Side-chain edits in a minibinder against a bacterial phosphoribosyl transferase

The starting design was a 64-residue minibinder that laid two helices and the loop between them against a bacterial phosphoribosyl transferase. All structures and binding effects here were computed rather than measured, so experiments might tell a different story.

Target sequence: MLFRNRSDAGRLLAGALEDYKDQPDVLVLALPRGGVPVAYEVARALNVPLDIFLVRKLGVPGHEEVAMGAIASGGIRLLNDDLVRQLNISREAIESVAAREEQELERRERLYHGDKPAPNVRGRSVIVVDDGLATGSTMKVALAALREQQPAKLIVAVPVAPPDTCESLRQDADDVLCAVTPEPFMAVGAWYQSFEQTTDDEVRDLIQRAA

Starting binder: MSEDEEYLEALEVFIDPDAKSEDDGLTDEERRQRAYELVLEVMRRKGLEPSEAAKAMLRKILGL

On the binder's first helix, F14 lay against target A67, G69 and N80 and made a main-chain hydrogen bond with A67, while Y7, L11 and V13 met target D82, L83 and K140, respectively. In the binder's loop, D16 paired its backbone with target E65 and formed a salt bridge with target K57, and A19 rested on target E64. The second helix ran from the target's G62 to V66 loop, met by binder R31, R34, A35 and L38, to the target's D82 to L87 helix, met by binder L38, V42, R45 and K46. Each variant was made from the best design so far, called the parent.

After E9G, in the first helix, the predicted affinity was about the same. Neither glutamate nor glycine made a lasting contact with the target, so there was presumably little to lose. Binder Y7 picked up packing against target D82, but the edit was not kept.

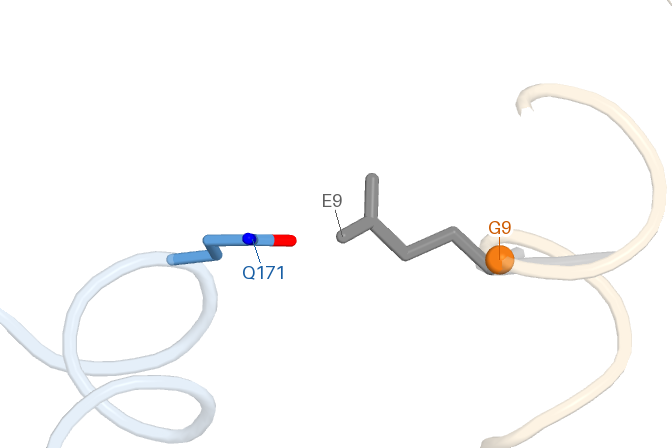
The E9G site near target Q171, with the old side chain in gray, the new residue in orange and the target in blue. The close-ups each come from a single predicted structure, whose polar contacts are dashed; some don't hold up in repeat predictions, and the text doesn't count them.

The K46A variant was predicted to bind about as well as the parent. In the second helix, the lysine had formed a salt bridge with target D82 while sitting close to the like charge of target R85. Alanine gave up both, instead touching target Q86 and hydrogen bonding to it through the backbone. The salt bridge may have been worth little with a repulsion beside it. The parent kept its lysine.

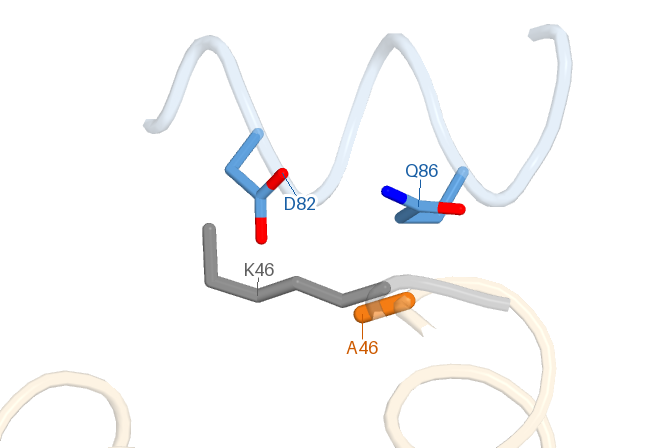
The K46A edit beside target D82 and Q86.

A19G, in the loop, looked like a wash in the predictions and was set aside. Removing the methyl group ended the contact with target E64, while binder Y7, F14 and R34 gained packing against target D82, M68 and E65, respectively. Either the methyl contributed little or those adjustments made up for it.

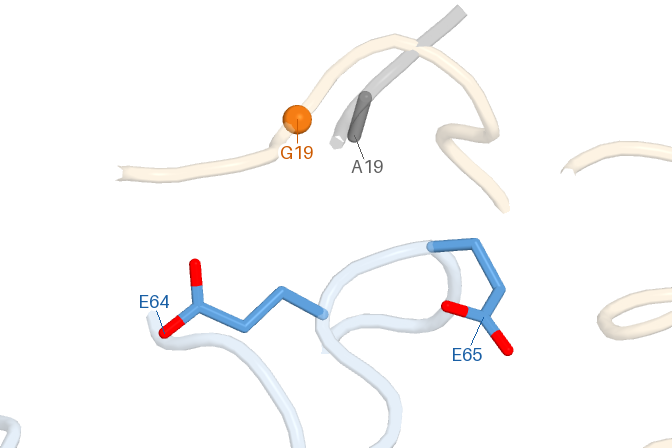
The A19G edit with target E64 and E65.

L38F brought no real change from the parent in computed binding. The leucine had sat against target H63, V66 and L87, and the ring kept those partners and reached V60 too. Along the same helix, however, binder V42 traded target L87 for L83, and binder R45 lost its hydrogen bond to target Q86. The extra bulk seemed to redistribute contacts without a net gain, and leucine stayed.

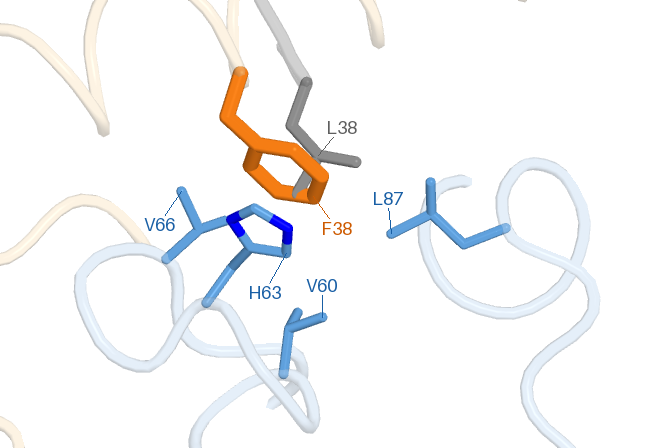
The L38F edit among target V60, H63, V66 and L87.

After K20H, the modelled affinity was essentially unchanged. Both side chains only grazed target E64, which suggested that this loop position was peripheral. New contacts between binder K46 and target Q86 made no evident difference, and the edit was dropped.

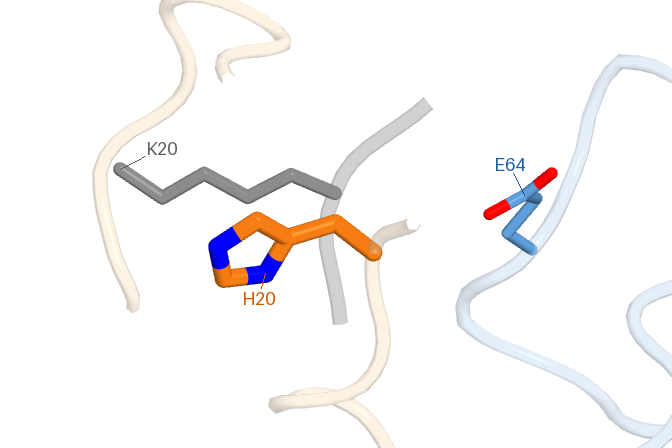
The K20H edit next to target E64.

The V13P variant was predicted to bind more tightly and became the parent. Proline leaned on target K140 just as valine had, and the only addition was binder K46 touching target Q86, so the contacts hardly explained the gain. Proline restricts the backbone, and here, near the end of the first helix, it may have helped hold binder F14 in position to pair with target A67.

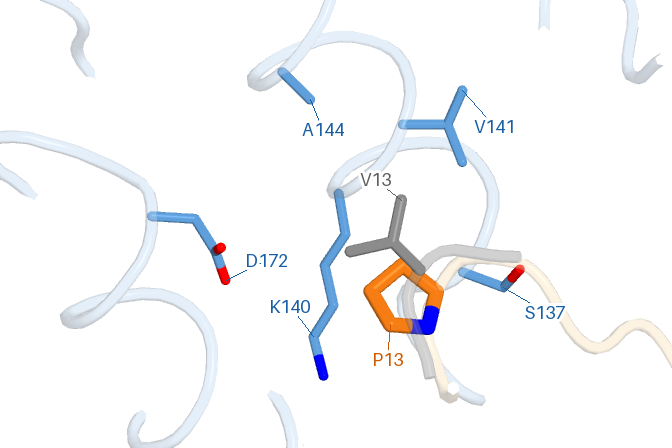
The V13P edit facing target S137, K140, V141, A144 and D172.

F14R looked like a step backward for predicted binding and was discarded. In the parent, the phenyl ring covered target A67, G69 and V141. Arginine kept the main-chain hydrogen bond and the packing at A67 and reached target N80, but it left G69 and V141. A flexible, charged side chain was probably a poor substitute for a flat ring on this largely nonpolar patch.

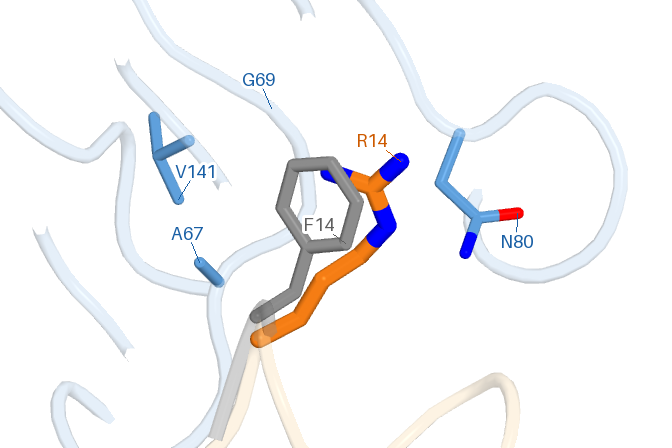
The F14R edit with target A67, G69, N80 and V141.

K46M was a computed improvement on the parent and was carried forward with V13P. Methionine lay against target D82 and Q86, as lysine had, but without the salt bridge. Elsewhere, the backbone of binder P13 gained a hydrogen bond to target K57, and binder R34 lost one to target G62. Since alanine had been neutral in the earlier parent, removing the charge was probably not enough, and the benefit may have come from an uncharged chain long enough to span both target residues.

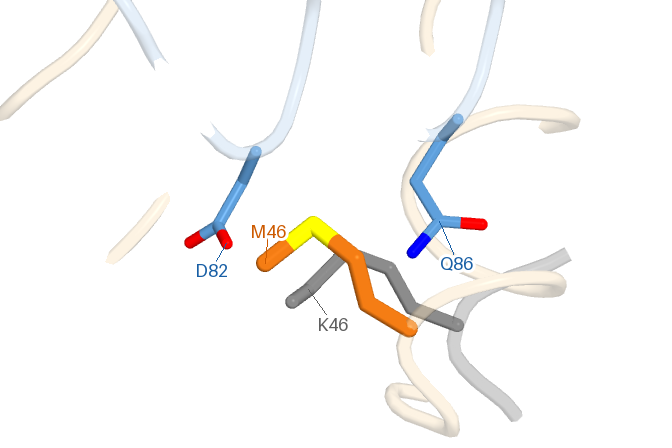
The K46M edit beside target D82 and Q86.

After P13T, the predicted affinity was far lower, so proline stayed. Threonine still touched target K140 and added V141, but the backbone hydrogen bonds that P13 made to target K57 and S137 in this parent were gone, and binder F14 lost its own contact with V141. With valine and threonine both faring worse than proline, a plausible reading was that the ring set a local backbone shape that these branched residues held less well.

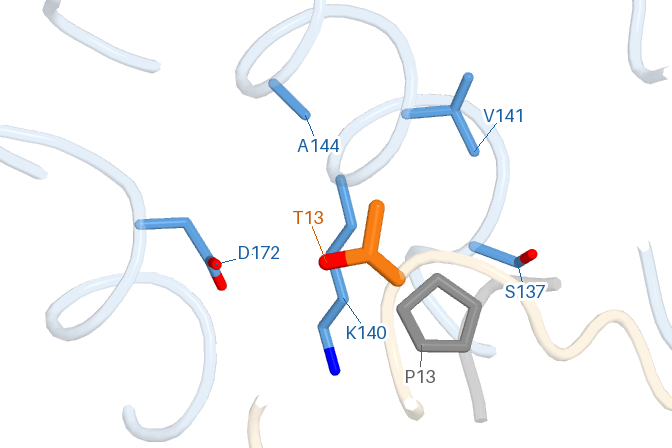
The P13T edit facing target S137, K140, V141, A144 and D172.

The A19L variant was expected to bind much more weakly than the parent and was not kept. Leucine rested on target E64 like alanine, but the charged pairs around it shifted. Binder R34 replaced R31 in a salt bridge with target E65, and binder D16 gained one with target K57, while binder F14 came away from target V141. The larger side chain may have disturbed the seating of the loop, though these exchanges did not explain so large a loss.

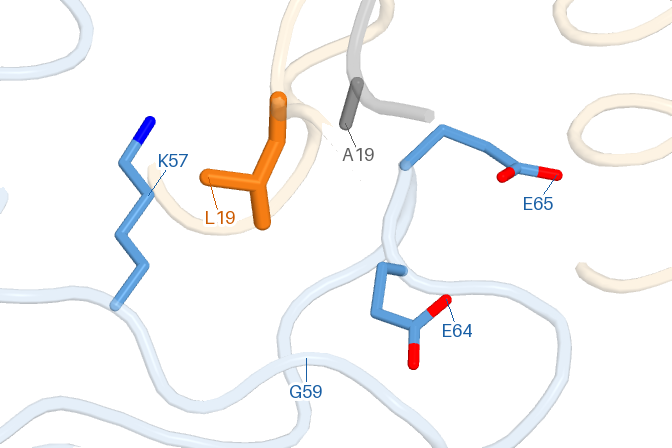
The A19L edit with target K57, G59, E64 and E65.

A19Y also looked like a setback in the model, though a less severe one, and alanine remained. Tyrosine kept the contact with target E64, hydrogen bonded to it and extended onto target E65. As with leucine, binder R31 lost its salt bridge to E65. Glycine had been tolerated and both larger residues were not, which suggested a preference for something small. Tyrosine's hydrogen bond may have repaid part of the cost of its bulk.

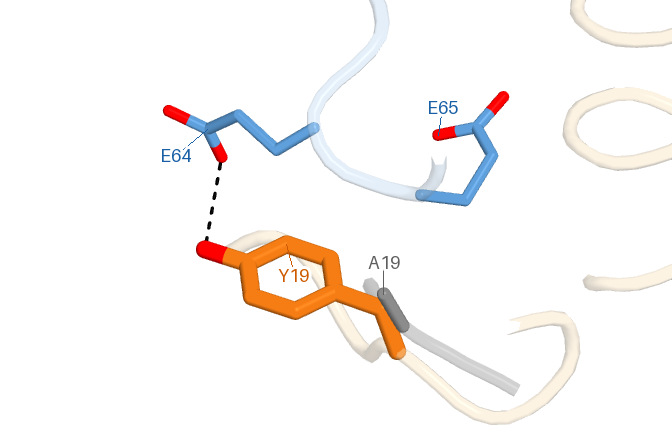
The A19Y edit with target E64 and E65.

F14W improved on the parent in predicted binding and joined V13P and K46M. Tryptophan preserved the main-chain hydrogen bond to target A67 and the packing on A67, G69 and V141, and its larger ring system also reached target A70 and L78. Binder L11 and V42 both settled against target L83, and binder R34 recovered its hydrogen bond to target G62. Set beside the arginine result, this pointed to a nonpolar patch with more surface available than phenylalanine could cover.

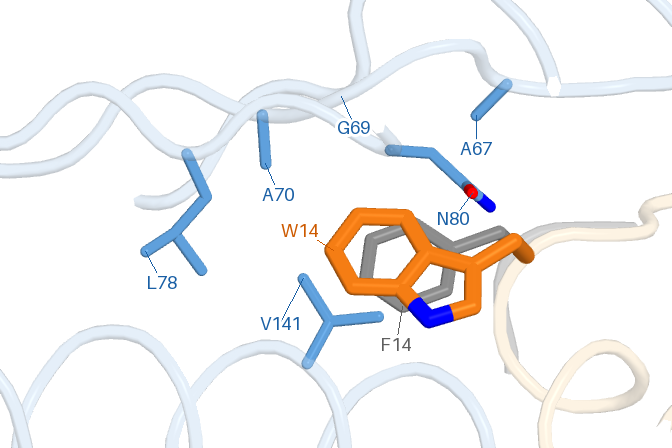
The F14W edit among target A67, G69, A70, L78, N80 and V141.

After R34V, the computed affinity was lower, and the edit was rejected. From the second helix, arginine had stretched along target H63 and hydrogen bonded to the backbone of target G62. Valine, short and with no side-chain donor, only brushed H63, and binder L11 also slipped off target L83. Losing the hold on the target loop was the likeliest cause.

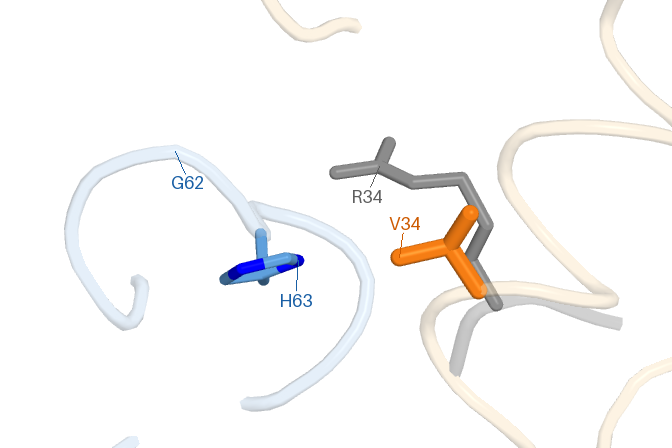
The R34V edit near target G62 and H63.

The S21K variant was predicted to bind about as well as the parent, which therefore stayed. Serine had scarcely reached target E64, whereas lysine lay against it and formed a salt bridge with target E65. The charges were complementary, but an ion pair made from a loop may earn no more than it costs to shed water and order a long side chain.

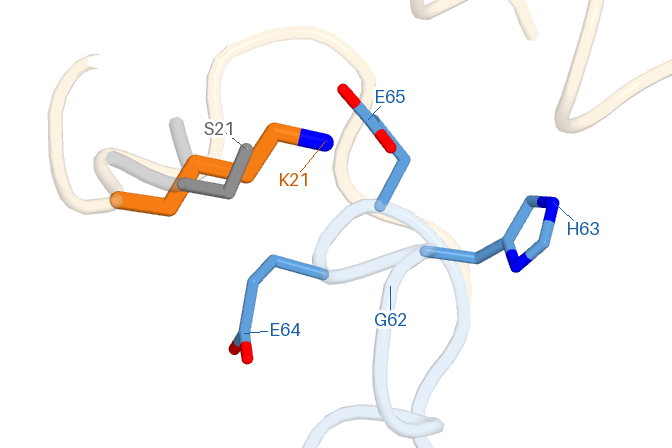
The S21K edit alongside target G62, H63, E64 and E65.

Frankly, M46Y looked like a large step backward in the predictions, and methionine was retained. Tyrosine kept the contact with target D82 but lost Q86, and both L11 and V42 of the binder parted from target L83. The rigid ring probably could not follow this surface as methionine did, and may have loosened the packing along the target helix.

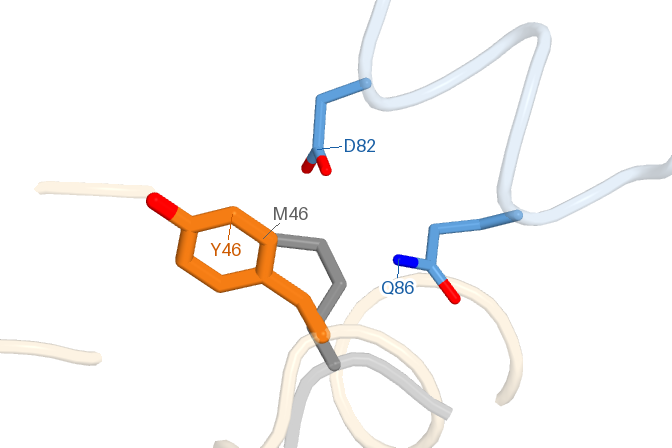
The M46Y edit beside target D82 and Q86.

R45T was a regression from the parent in modelled binding and was not taken up. Threonine still touched target Q86, but the arginine's hydrogen bond to the backbone of that residue disappeared, as did the contact between binder L11 and target L83. The hydroxyl was presumably on too short a side chain to stand in as a donor.

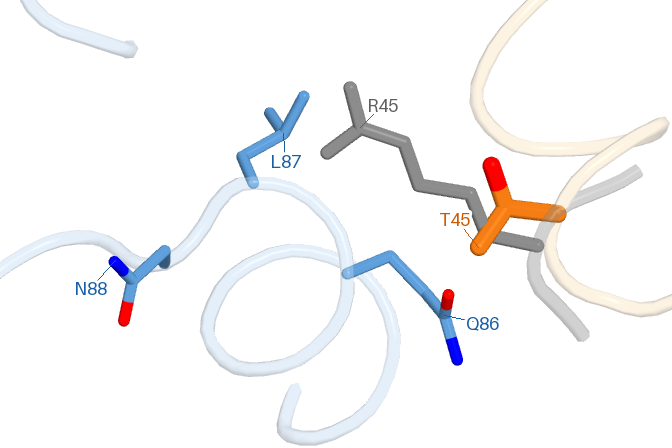
The R45T edit with target Q86, L87 and N88.

After R45E, the predicted affinity was lower than the parent's, and arginine stayed. Glutamate likewise kept the packing against target Q86 and lost the hydrogen bond, this time with no other contact changing. Backbone carbonyls at the end of a helix welcome a donor and a positive charge, and glutamate offers neither. Together, the two replacements suggested that this bond was what made arginine useful.

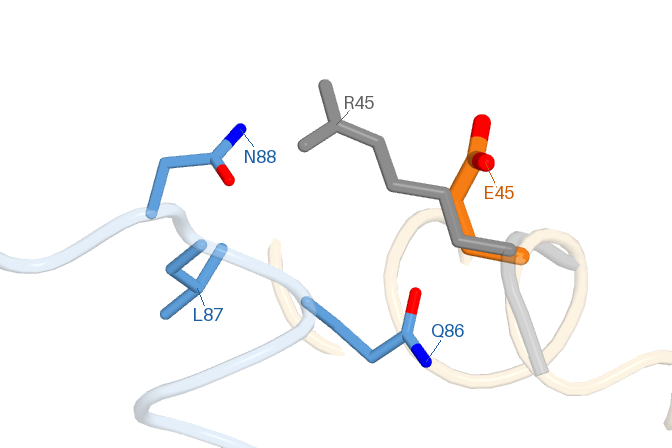
The R45E edit with target Q86, L87 and N88.

The best design overall carried V13P, F14W and K46M. It was predicted to bind far better than the starting design, and its interface was modelled with confidence.

Final binder: MSEDEEYLEALEPWIDPDAKSEDDGLTDEERRQRAYELVLEVMRRMGLEPSEAAKAMLRKILGL

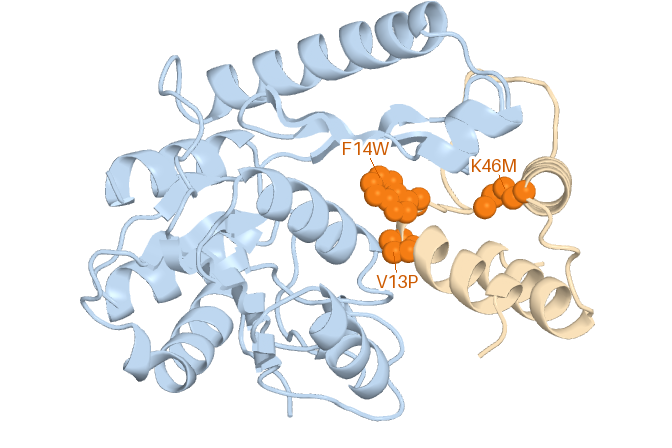
The whole final complex, with the target in pale blue, the binder in pale orange and the side chains that differ from the start as orange spheres.

For this target, the predictions favored a large aromatic residue at binder position 14, with tryptophan covering target A67, G69, A70, L78 and V141, preceded by a proline at 13 against target S137 and K140. Main-chain hydrogen bonds from binder W14 and D16 to target A67 and E65 accompanied that packing. On the second helix, they favored arginines at 34 and 45, long enough to donate hydrogen bonds to the target backbone at G62 and Q86, and a flexible, uncharged methionine at 46 across target D82 and Q86. Binder L11, L38 and V42 supplied nonpolar packing around target L83 and L87, with phenylalanine tolerated at 38.

The predictions argued against arginine at binder position 14, a branched residue in place of the proline at 13, bulk at 19, a rigid ring at 46, and short or acidic replacements for the arginines that reached the target backbone. The edits tried at binder positions 9, 20 and 21 made little difference, and an added salt bridge or extra contact was not in itself enough to raise the predicted affinity.